The target was a protein tyrosine/serine phosphatase from Legionella, possibly a single domain of it: MKTNNLGGIKVLFPGNTKSVYRSAYLAGSPMCIQSLSKAGIKTVINLYSGRRGYAEHLYPLESTIFKANGVPDYIRIDHYMVDSSHQSLDKFNRKITEIIKKIAMAKGNVLIHCYAGEHDTGVIFGVLNKCINHQSLKSIEEDTKCHMGFQSAYEKISYHHIMDIIRQFPCKLLE

The starting binder was a nanobody, numbered here sequentially rather than by an antibody scheme: DVQLVESGGGLVQPGGSLRLSCAASESVGLGSITAWYRQGPGEQRELVAVITIFGRSEYADSVKGRFTISRDNAKNMVYLLMSNLRPEDTAVYYCNRNLYDPWGQGTQVTVSS

Modelled complex:
Amino acid sequence: MKTNNLGGIKVLFPGNTKSVYRSAYLAGSPMCIQSLSKAGIKTVINLYSGRRGYAEHLYPLESTIFKANGVPDYIRIDHYMVDSSHQSLDKFNRKITEIIKKIAMAKGNVLIHCYAGEHDTGVIFGVLNKCINHQSLKSIEEDTKCHMGFQSAYEKISYHHIMDIIRQFPCKLLE
Amino acid sequence: DVQLVESGGGLVQPGGSLRLSCAASESVGLGSITAWYRQGPGEQRELVAVITIFGRSEYADSVKGRFTISRDNAKNMVYLLMSNLRPEDTAVYYCNRNLYDPWGQGTQVTVSS
Repeated sequence: MKTNNLGGIKVLFPGNTKSVYRSAYLAGSPMCIQSLSKAGIKTVINLYSGRRGYAEHLYPLESTIFKANGVPDYIRIDHYMVDSSHQSLDKFNRKITEIIKKIAMAKGNVLIHCYAGEHDTGVIFGVLNKCINHQSLKSIEEDTKCHMGFQSAYEKISYHHIMDIIRQFPCKLLE
Repeated sequence: DVQLVESGGGLVQPGGSLRLSCAASESVGLGSITAWYRQGPGEQRELVAVITIFGRSEYADSVKGRFTISRDNAKNMVYLLMSNLRPEDTAVYYCNRNLYDPWGQGTQVTVSS
């Protein structure tokens, strides 16, 4: 994935319109973090938290870096993995609902990210656009493609998988 | 740790068929994406087929039209039906939910006249 995979939308929560940004993992990009802080971001939601392997080395420092650069609130979402193991769509939909409620309740504008800013982050953006901003599925499909690769068999299956999650998500859960 | 168990390999003549099975326990589950890989002698492991919980599938070009991946969520099984087998399909076949899980022992498929 390119650089920081940055994007942003205005999310029209009832009585609480706020900007929500998306990115890849940014711990190595303090200048980008400073720019996001100037854009009013006060909360970061890390969708990549609780993963095993080398990723455990990456994020013990991230909250400190964000706080030092003007983003005081840091929320970790453990065990949210759109490409990974889960047995029930109902359980997965409740996890998505939890994350979106945290975005709505968070201080200030919000940055959400995973490692590459593609799959885990893409599902949350797709649901926000579908359910809160009432965007068409065609628009969501095009935005999703702008933030991920679409060349290999694995990239294609991943794209279709996250779009299927977005299509099936029952927006009434956000009531 | 999550571990899927491969079975169903064997010796088969060219043009023959085999069905491989990939089993998950009820406590572990299949995952949102499950794939079959294979590794031939002296080769790197390569993707063969992939299927999502929604039933979408993709195939490597080398097996399109000959192999079919399917899943049975109630039984926690993923299958690879291999038809019109060729000697170049000889490999150890592995299934996995993602690249972070440990690889199983695999199941050997040998296509030999």

The site comprised a target loop around Asp83 to Ser88 and a helical face running from Ala153 to Gln168. The nanobody's CDR1 and CDR3 hydrogen-bonded to the loop, while CDR2 lay against the helix. All structures and outcomes here were computed, and experiments might show otherwise. Each variant was made from the template, the best design up to that point.

Following Gly29→Lys, Gly31→Thr and Glu58→Lys, predicted affinity decreased relative to the starting template. Glu58 had rested against target Ala153 and Ile157, whereas lysine kept only Ile157. The new CDR1 side chains merely grazed the target loop, apparently offering little in return.

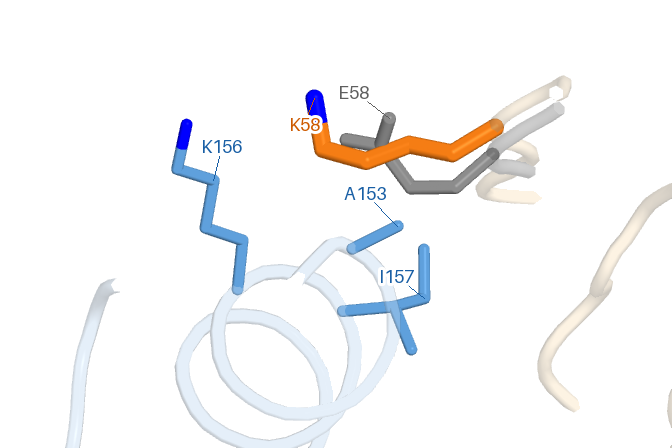
Glu58→Lys beside target Ala153, Lys156 and Ile157, with the old side chain gray, the new one orange and target residues blue. Here and below, any dashes link polar atoms that lie close in one sampled model; some don't hold up in repeat predictions, and the text doesn't count them.

The variant with Gly31→Arg, Phe54→Leu and Arg56→Lys fell far below the template in modelled binding and could not be placed reliably. Phe54 had contacted target Leu89, His161, Asp164, Ile165 and Gln168, and Arg56 had formed a salt bridge with Asp164. Disturbing both may have removed an anchor.

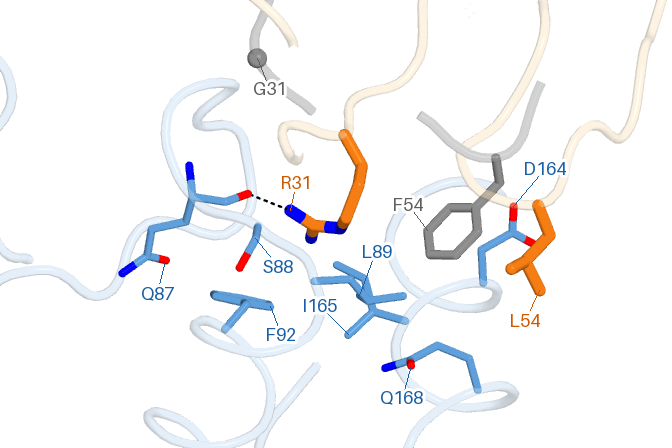
Phe54→Leu and Gly31→Arg near target Leu89, Phe92, Asp164 and Ile165.

According to the prediction, Gly31→Glu, Val50→Met and Glu58→Met made the binder much worse at holding the target. Val50 and Glu58 had both lain against target Ile157. Methionines may have fitted poorly there, but the pose was too uncertain to tell.

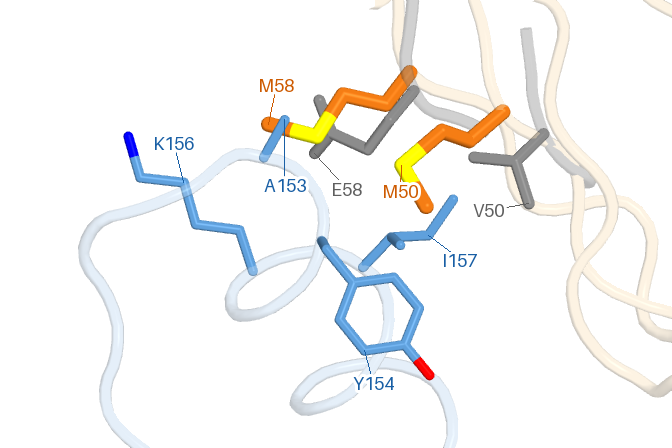
Glu58→Met and Val50→Met near target Ala153, Tyr154 and Ile157.

Introducing Val50→Trp, Thr52→Glu and Phe54→Arg sharply lowered computed affinity and left no dependable pose. The original residues had together covered target Ile157, His161 and Ile165, a largely nonpolar surface that probably accommodated the added bulk and charge poorly.

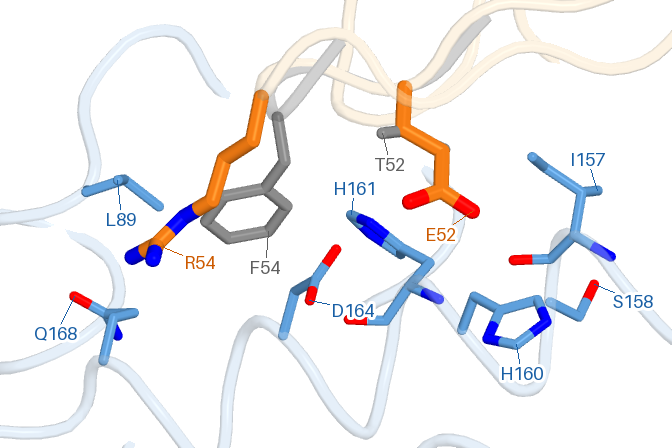
Phe54→Arg and Thr52→Glu, laid onto the template's pose, near target Ile157, His161 and Asp164.

With Leu30→Gln, Thr52→Ser and Ile53→Ser, predicted affinity increased. Ser52 touched target Ile157 and His161 more lightly than threonine had, position 53 still skimmed His161, and position 30 remained without a steady partner. Binder Ser32 gained packing against target Asp83 and His161, and binder Ile33 shifted from Asp83 to Ile157. Smaller CDR2 side chains may have let CDR1 settle against the helix. All three mutations entered the template.

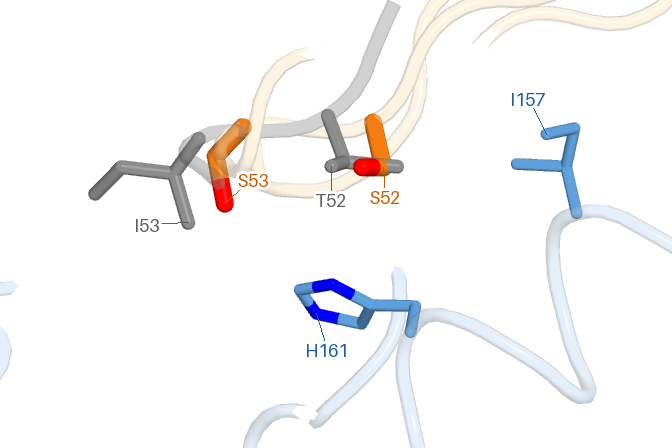
Thr52→Ser and Ile53→Ser beside target Ile157 and His161.

The Gly29→Asn, Tyr100→Leu variant underperformed this template in modelled binding. Asn29 made new contacts with target Ser85 and Gln87, including a hydrogen bond to the latter's backbone. However, Leu100 scarcely reached target Arg51, on which tyrosine had rested, and binder Ser32 lost its recent packing. The losses seemed to outweigh the gains.

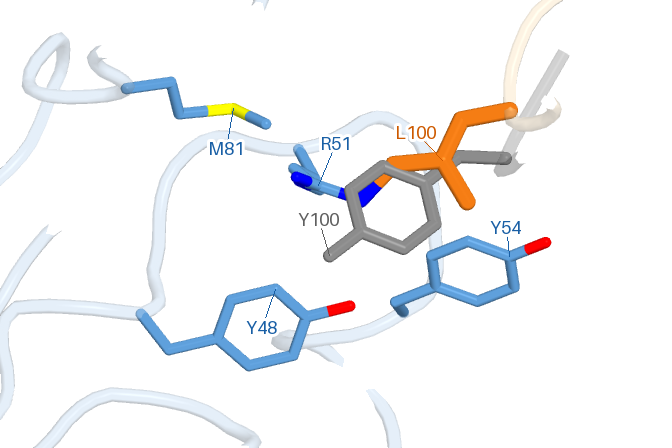
Tyr100→Leu near target Arg51 and Met81.

Phe54→Tyr, Glu58→Asp and Tyr100→Trp were predicted to loosen the binder's hold. Tyr54 lost target Leu89, Ile165 and Gln168, perhaps because its hydroxyl was ill suited to the nonpolar part of that patch. The shorter Asp58 no longer reached target Lys156, although Trp100 kept target Arg51 and added a backbone hydrogen bond.

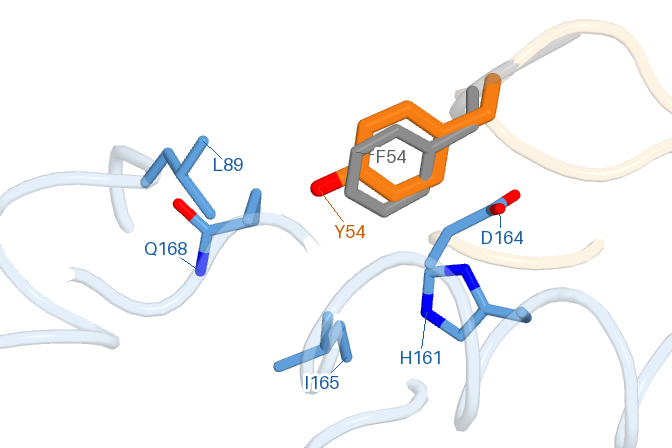
Phe54→Tyr among target Leu89, His161, Asp164, Ile165 and Gln168.

Introducing Ser32→Pro, Ser53→Thr and Ser57→Ala greatly lowered expected affinity. Proline, which cannot donate a hydrogen bond, lost serine's bond to the backbone of target Val82 and its packing on Asp83. Binder Tyr100 also left target Arg51. The faint contacts at positions 53 and 57 persisted, making proline the likeliest cause.

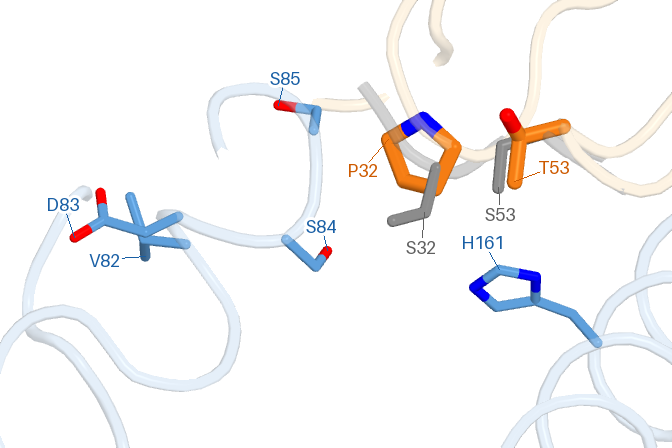
Ser32→Pro and Ser53→Thr near target Val82, Asp83 and His161.

After Ile51→Pro, Ser52→Arg and Glu58→Tyr, computed affinity dropped steeply, and no trustworthy pose emerged. All three original residues had bordered target Ile157. Proline may have distorted the CDR2 strand, and the larger side chains may have crowded the helix.

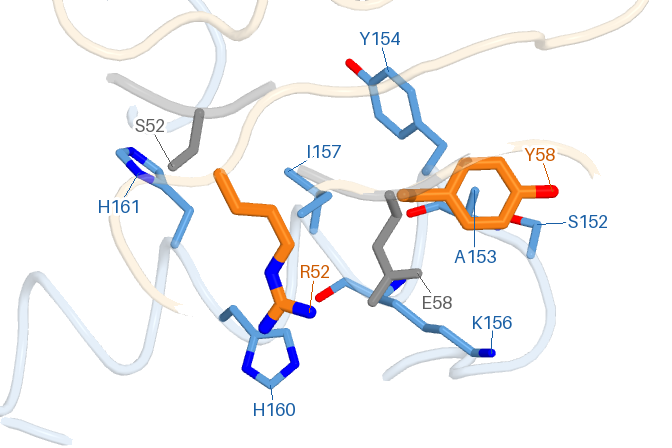
Glu58→Tyr and Ser52→Arg, laid onto the template's pose, near target Ala153, Lys156, Ile157 and His161.

The Val28→Gly, Ser32→Ala variant roughly matched the template in predicted binding and was not carried forward. Ala32 gave up the hydrogen bond to target Val82 but still lay against Asp83 and His161. Gly28 gained a backbone hydrogen bond to target His86, possibly offsetting that loss.

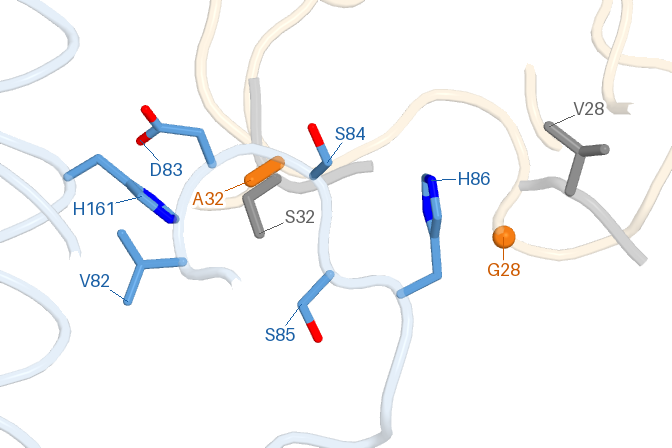
Ser32→Ala and Val28→Gly near target Val82, Asp83, His86 and His161.

By prediction, Val28→Gly, Gly29→Leu and Gly31→Leu made the binder better at holding the target. Gly31 had only brushed the target loop, whereas Leu31 packed against target Leu89, Phe92 and Ile165 and formed a main-chain hydrogen bond with Ser85. Positions 28 and 29 made little or no contact, so burying leucine in this hydrophobic cluster was the most plausible explanation. This variant became the template.

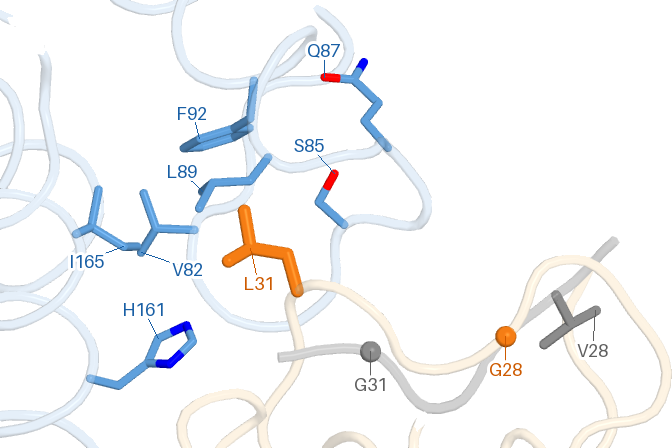
Gly31→Leu and Val28→Gly near target Ser85, Leu89, Phe92 and Ile165, with the earlier binder laid onto the variant's pose.

Introducing Val50→Ser and Leu99→Glu lowered modelled affinity. Valine had spanned target Ala153, Tyr154 and Ile157, but the smaller, polar serine retained only Ile157, and binder Ile33 lost Tyr154 too. Position 99 had no stable contact before or after. New contacts from its CDR3 neighbours apparently did not compensate.

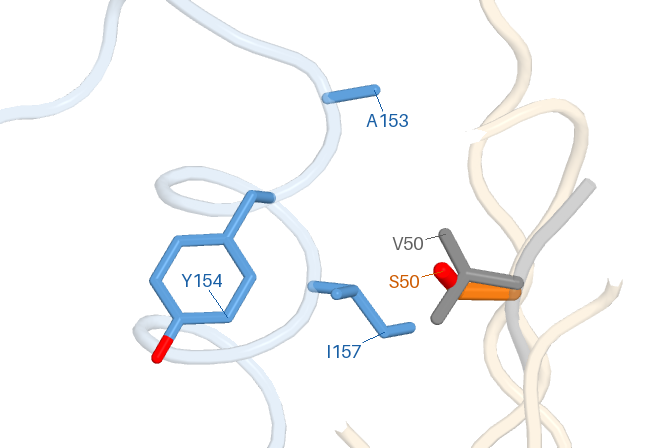
Val50→Ser beside target Ala153, Tyr154 and Ile157.

The variant carrying Ser27→Thr, Leu31→Thr and Tyr100→Ser trailed the template in computed binding. Thr31 hydrogen-bonded to the backbone of target Ser85 and Gln87 but vacated the hydrophobic cluster, probably a poor exchange. Ser100 largely lost target Arg51, while position 27 stayed peripheral.

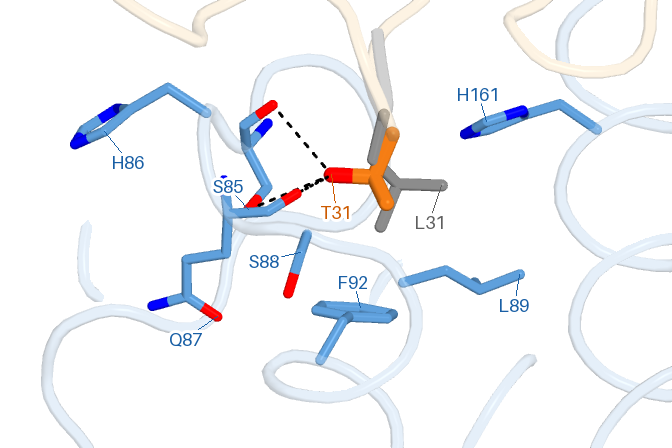
Leu31→Thr near target Ser85, Gln87, Leu89 and Phe92.

Leu31→Tyr, Glu58→Asn and Tyr100→Asp were predicted to weaken the binder's grip. Tyr31 lay along target residues His86 to Leu89 and missed Phe92 and Ile165, suggesting that the ring could not take leucine's place. Asn58 lost target Lys156, and Asp100 traded packing on target Arg51 for a salt bridge with target Arg52 and a hydrogen bond to target Tyr48.

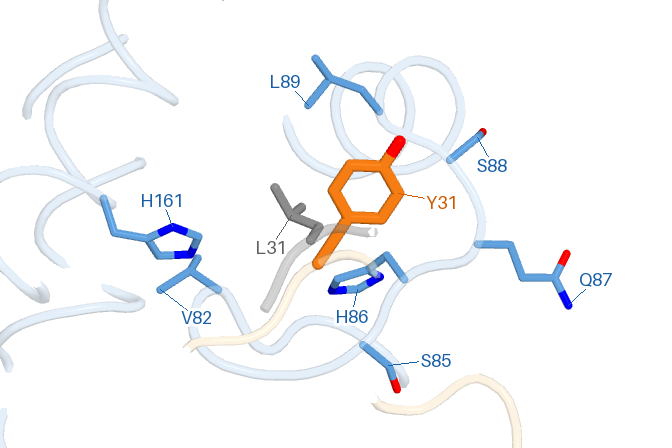
Leu31→Tyr beside target His86, Gln87, Ser88 and Leu89.

Introducing Ser32→Ala with Val50→Ser lowered expected affinity substantially. Ser50 again lost target Ala153 and Tyr154, and binder Ile33 parted from target Tyr154 and Ser158. Position 32 made only glancing contacts either way. The repeated loss implicated Ser50, though the contacts did not clearly explain the larger drop.

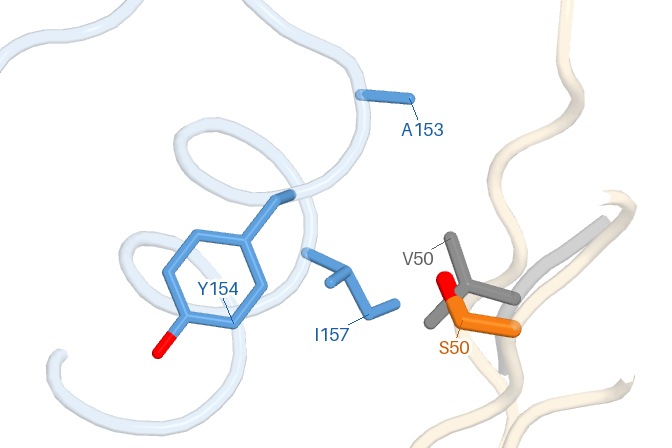
Val50→Ser near target Ala153, Tyr154 and Ile157.

Following Ser32→Ala and Thr34→Val, predicted affinity rose above the template's. Where serine had only skimmed the loop, Ala32 formed a main-chain hydrogen bond with target Ser84 and rested on Ser85. Binder Leu31 gained a backbone hydrogen bond to target His161, although main-chain bonds to target Ser85 and Asp83 were lost. Position 34 made no steady contact, yet earlier Ala32 variants had brought no gain, so valine may have helped indirectly by shaping CDR1. Both mutations were kept.

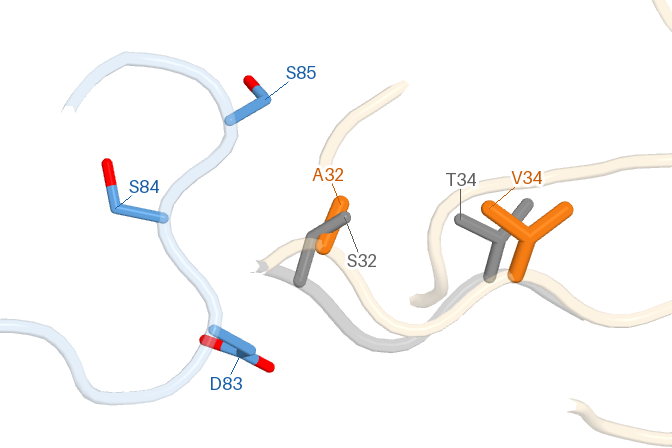
Ser32→Ala and Thr34→Val near target Asp83, Ser84 and Ser85.

This last variant was the best overall, predicted to bind far better than the starting nanobody: DVQLVESGGGLVQPGGSLRLSCAASESGLQLAIVAWYRQGPGEQRELVAVISSFGRSEYADSVKGRFTISRDNAKNMVYLLMSNLRPEDTAVYYCNRNLYDPWGQGTQVTVSS

It carried Val28→Gly, Gly29→Leu, Leu30→Gln, Gly31→Leu, Ser32→Ala, Thr34→Val, Thr52→Ser and Ile53→Ser, and its interface was modelled with confidence.

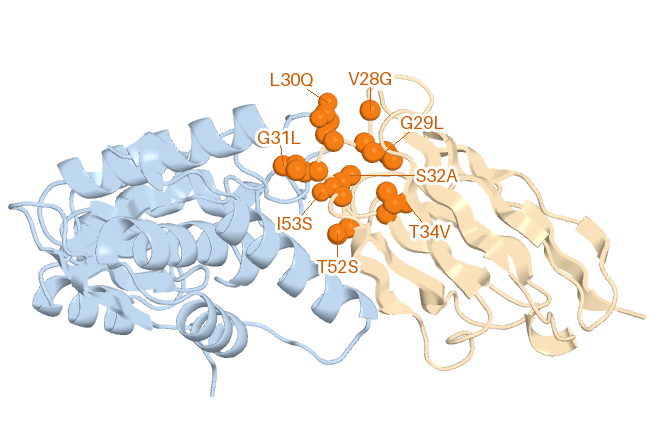
The final complex, with the target pale blue, the binder pale orange and side chains differing from the start as orange spheres.

The predictions favored nonpolar packing on the target's helices combined with main-chain hydrogen bonds to its loop, although mutations always came in groups and individual roles remained inferences. In CDR1 they favored leucine at 31 reaching target Leu89 and Phe92, a small residue at 32 beside target Ser84, and Ile33 against target Tyr154, Ile157 and His161. In CDR2 they favored hydrophobic Val50 and Phe54, small residues at 52 and 53, Arg56 paired with target Asp164, and Glu58 reaching target Lys156. Variants fared worse with proline at 32 or 51, serine or bulkier residues at 50, polar replacements for Leu31, or any tested substitution of Phe54, Glu58 or Tyr100. Added hydrogen bonds and a new salt bridge did not rescue predicted binding where packing at 31, 50 or 54 had been given up.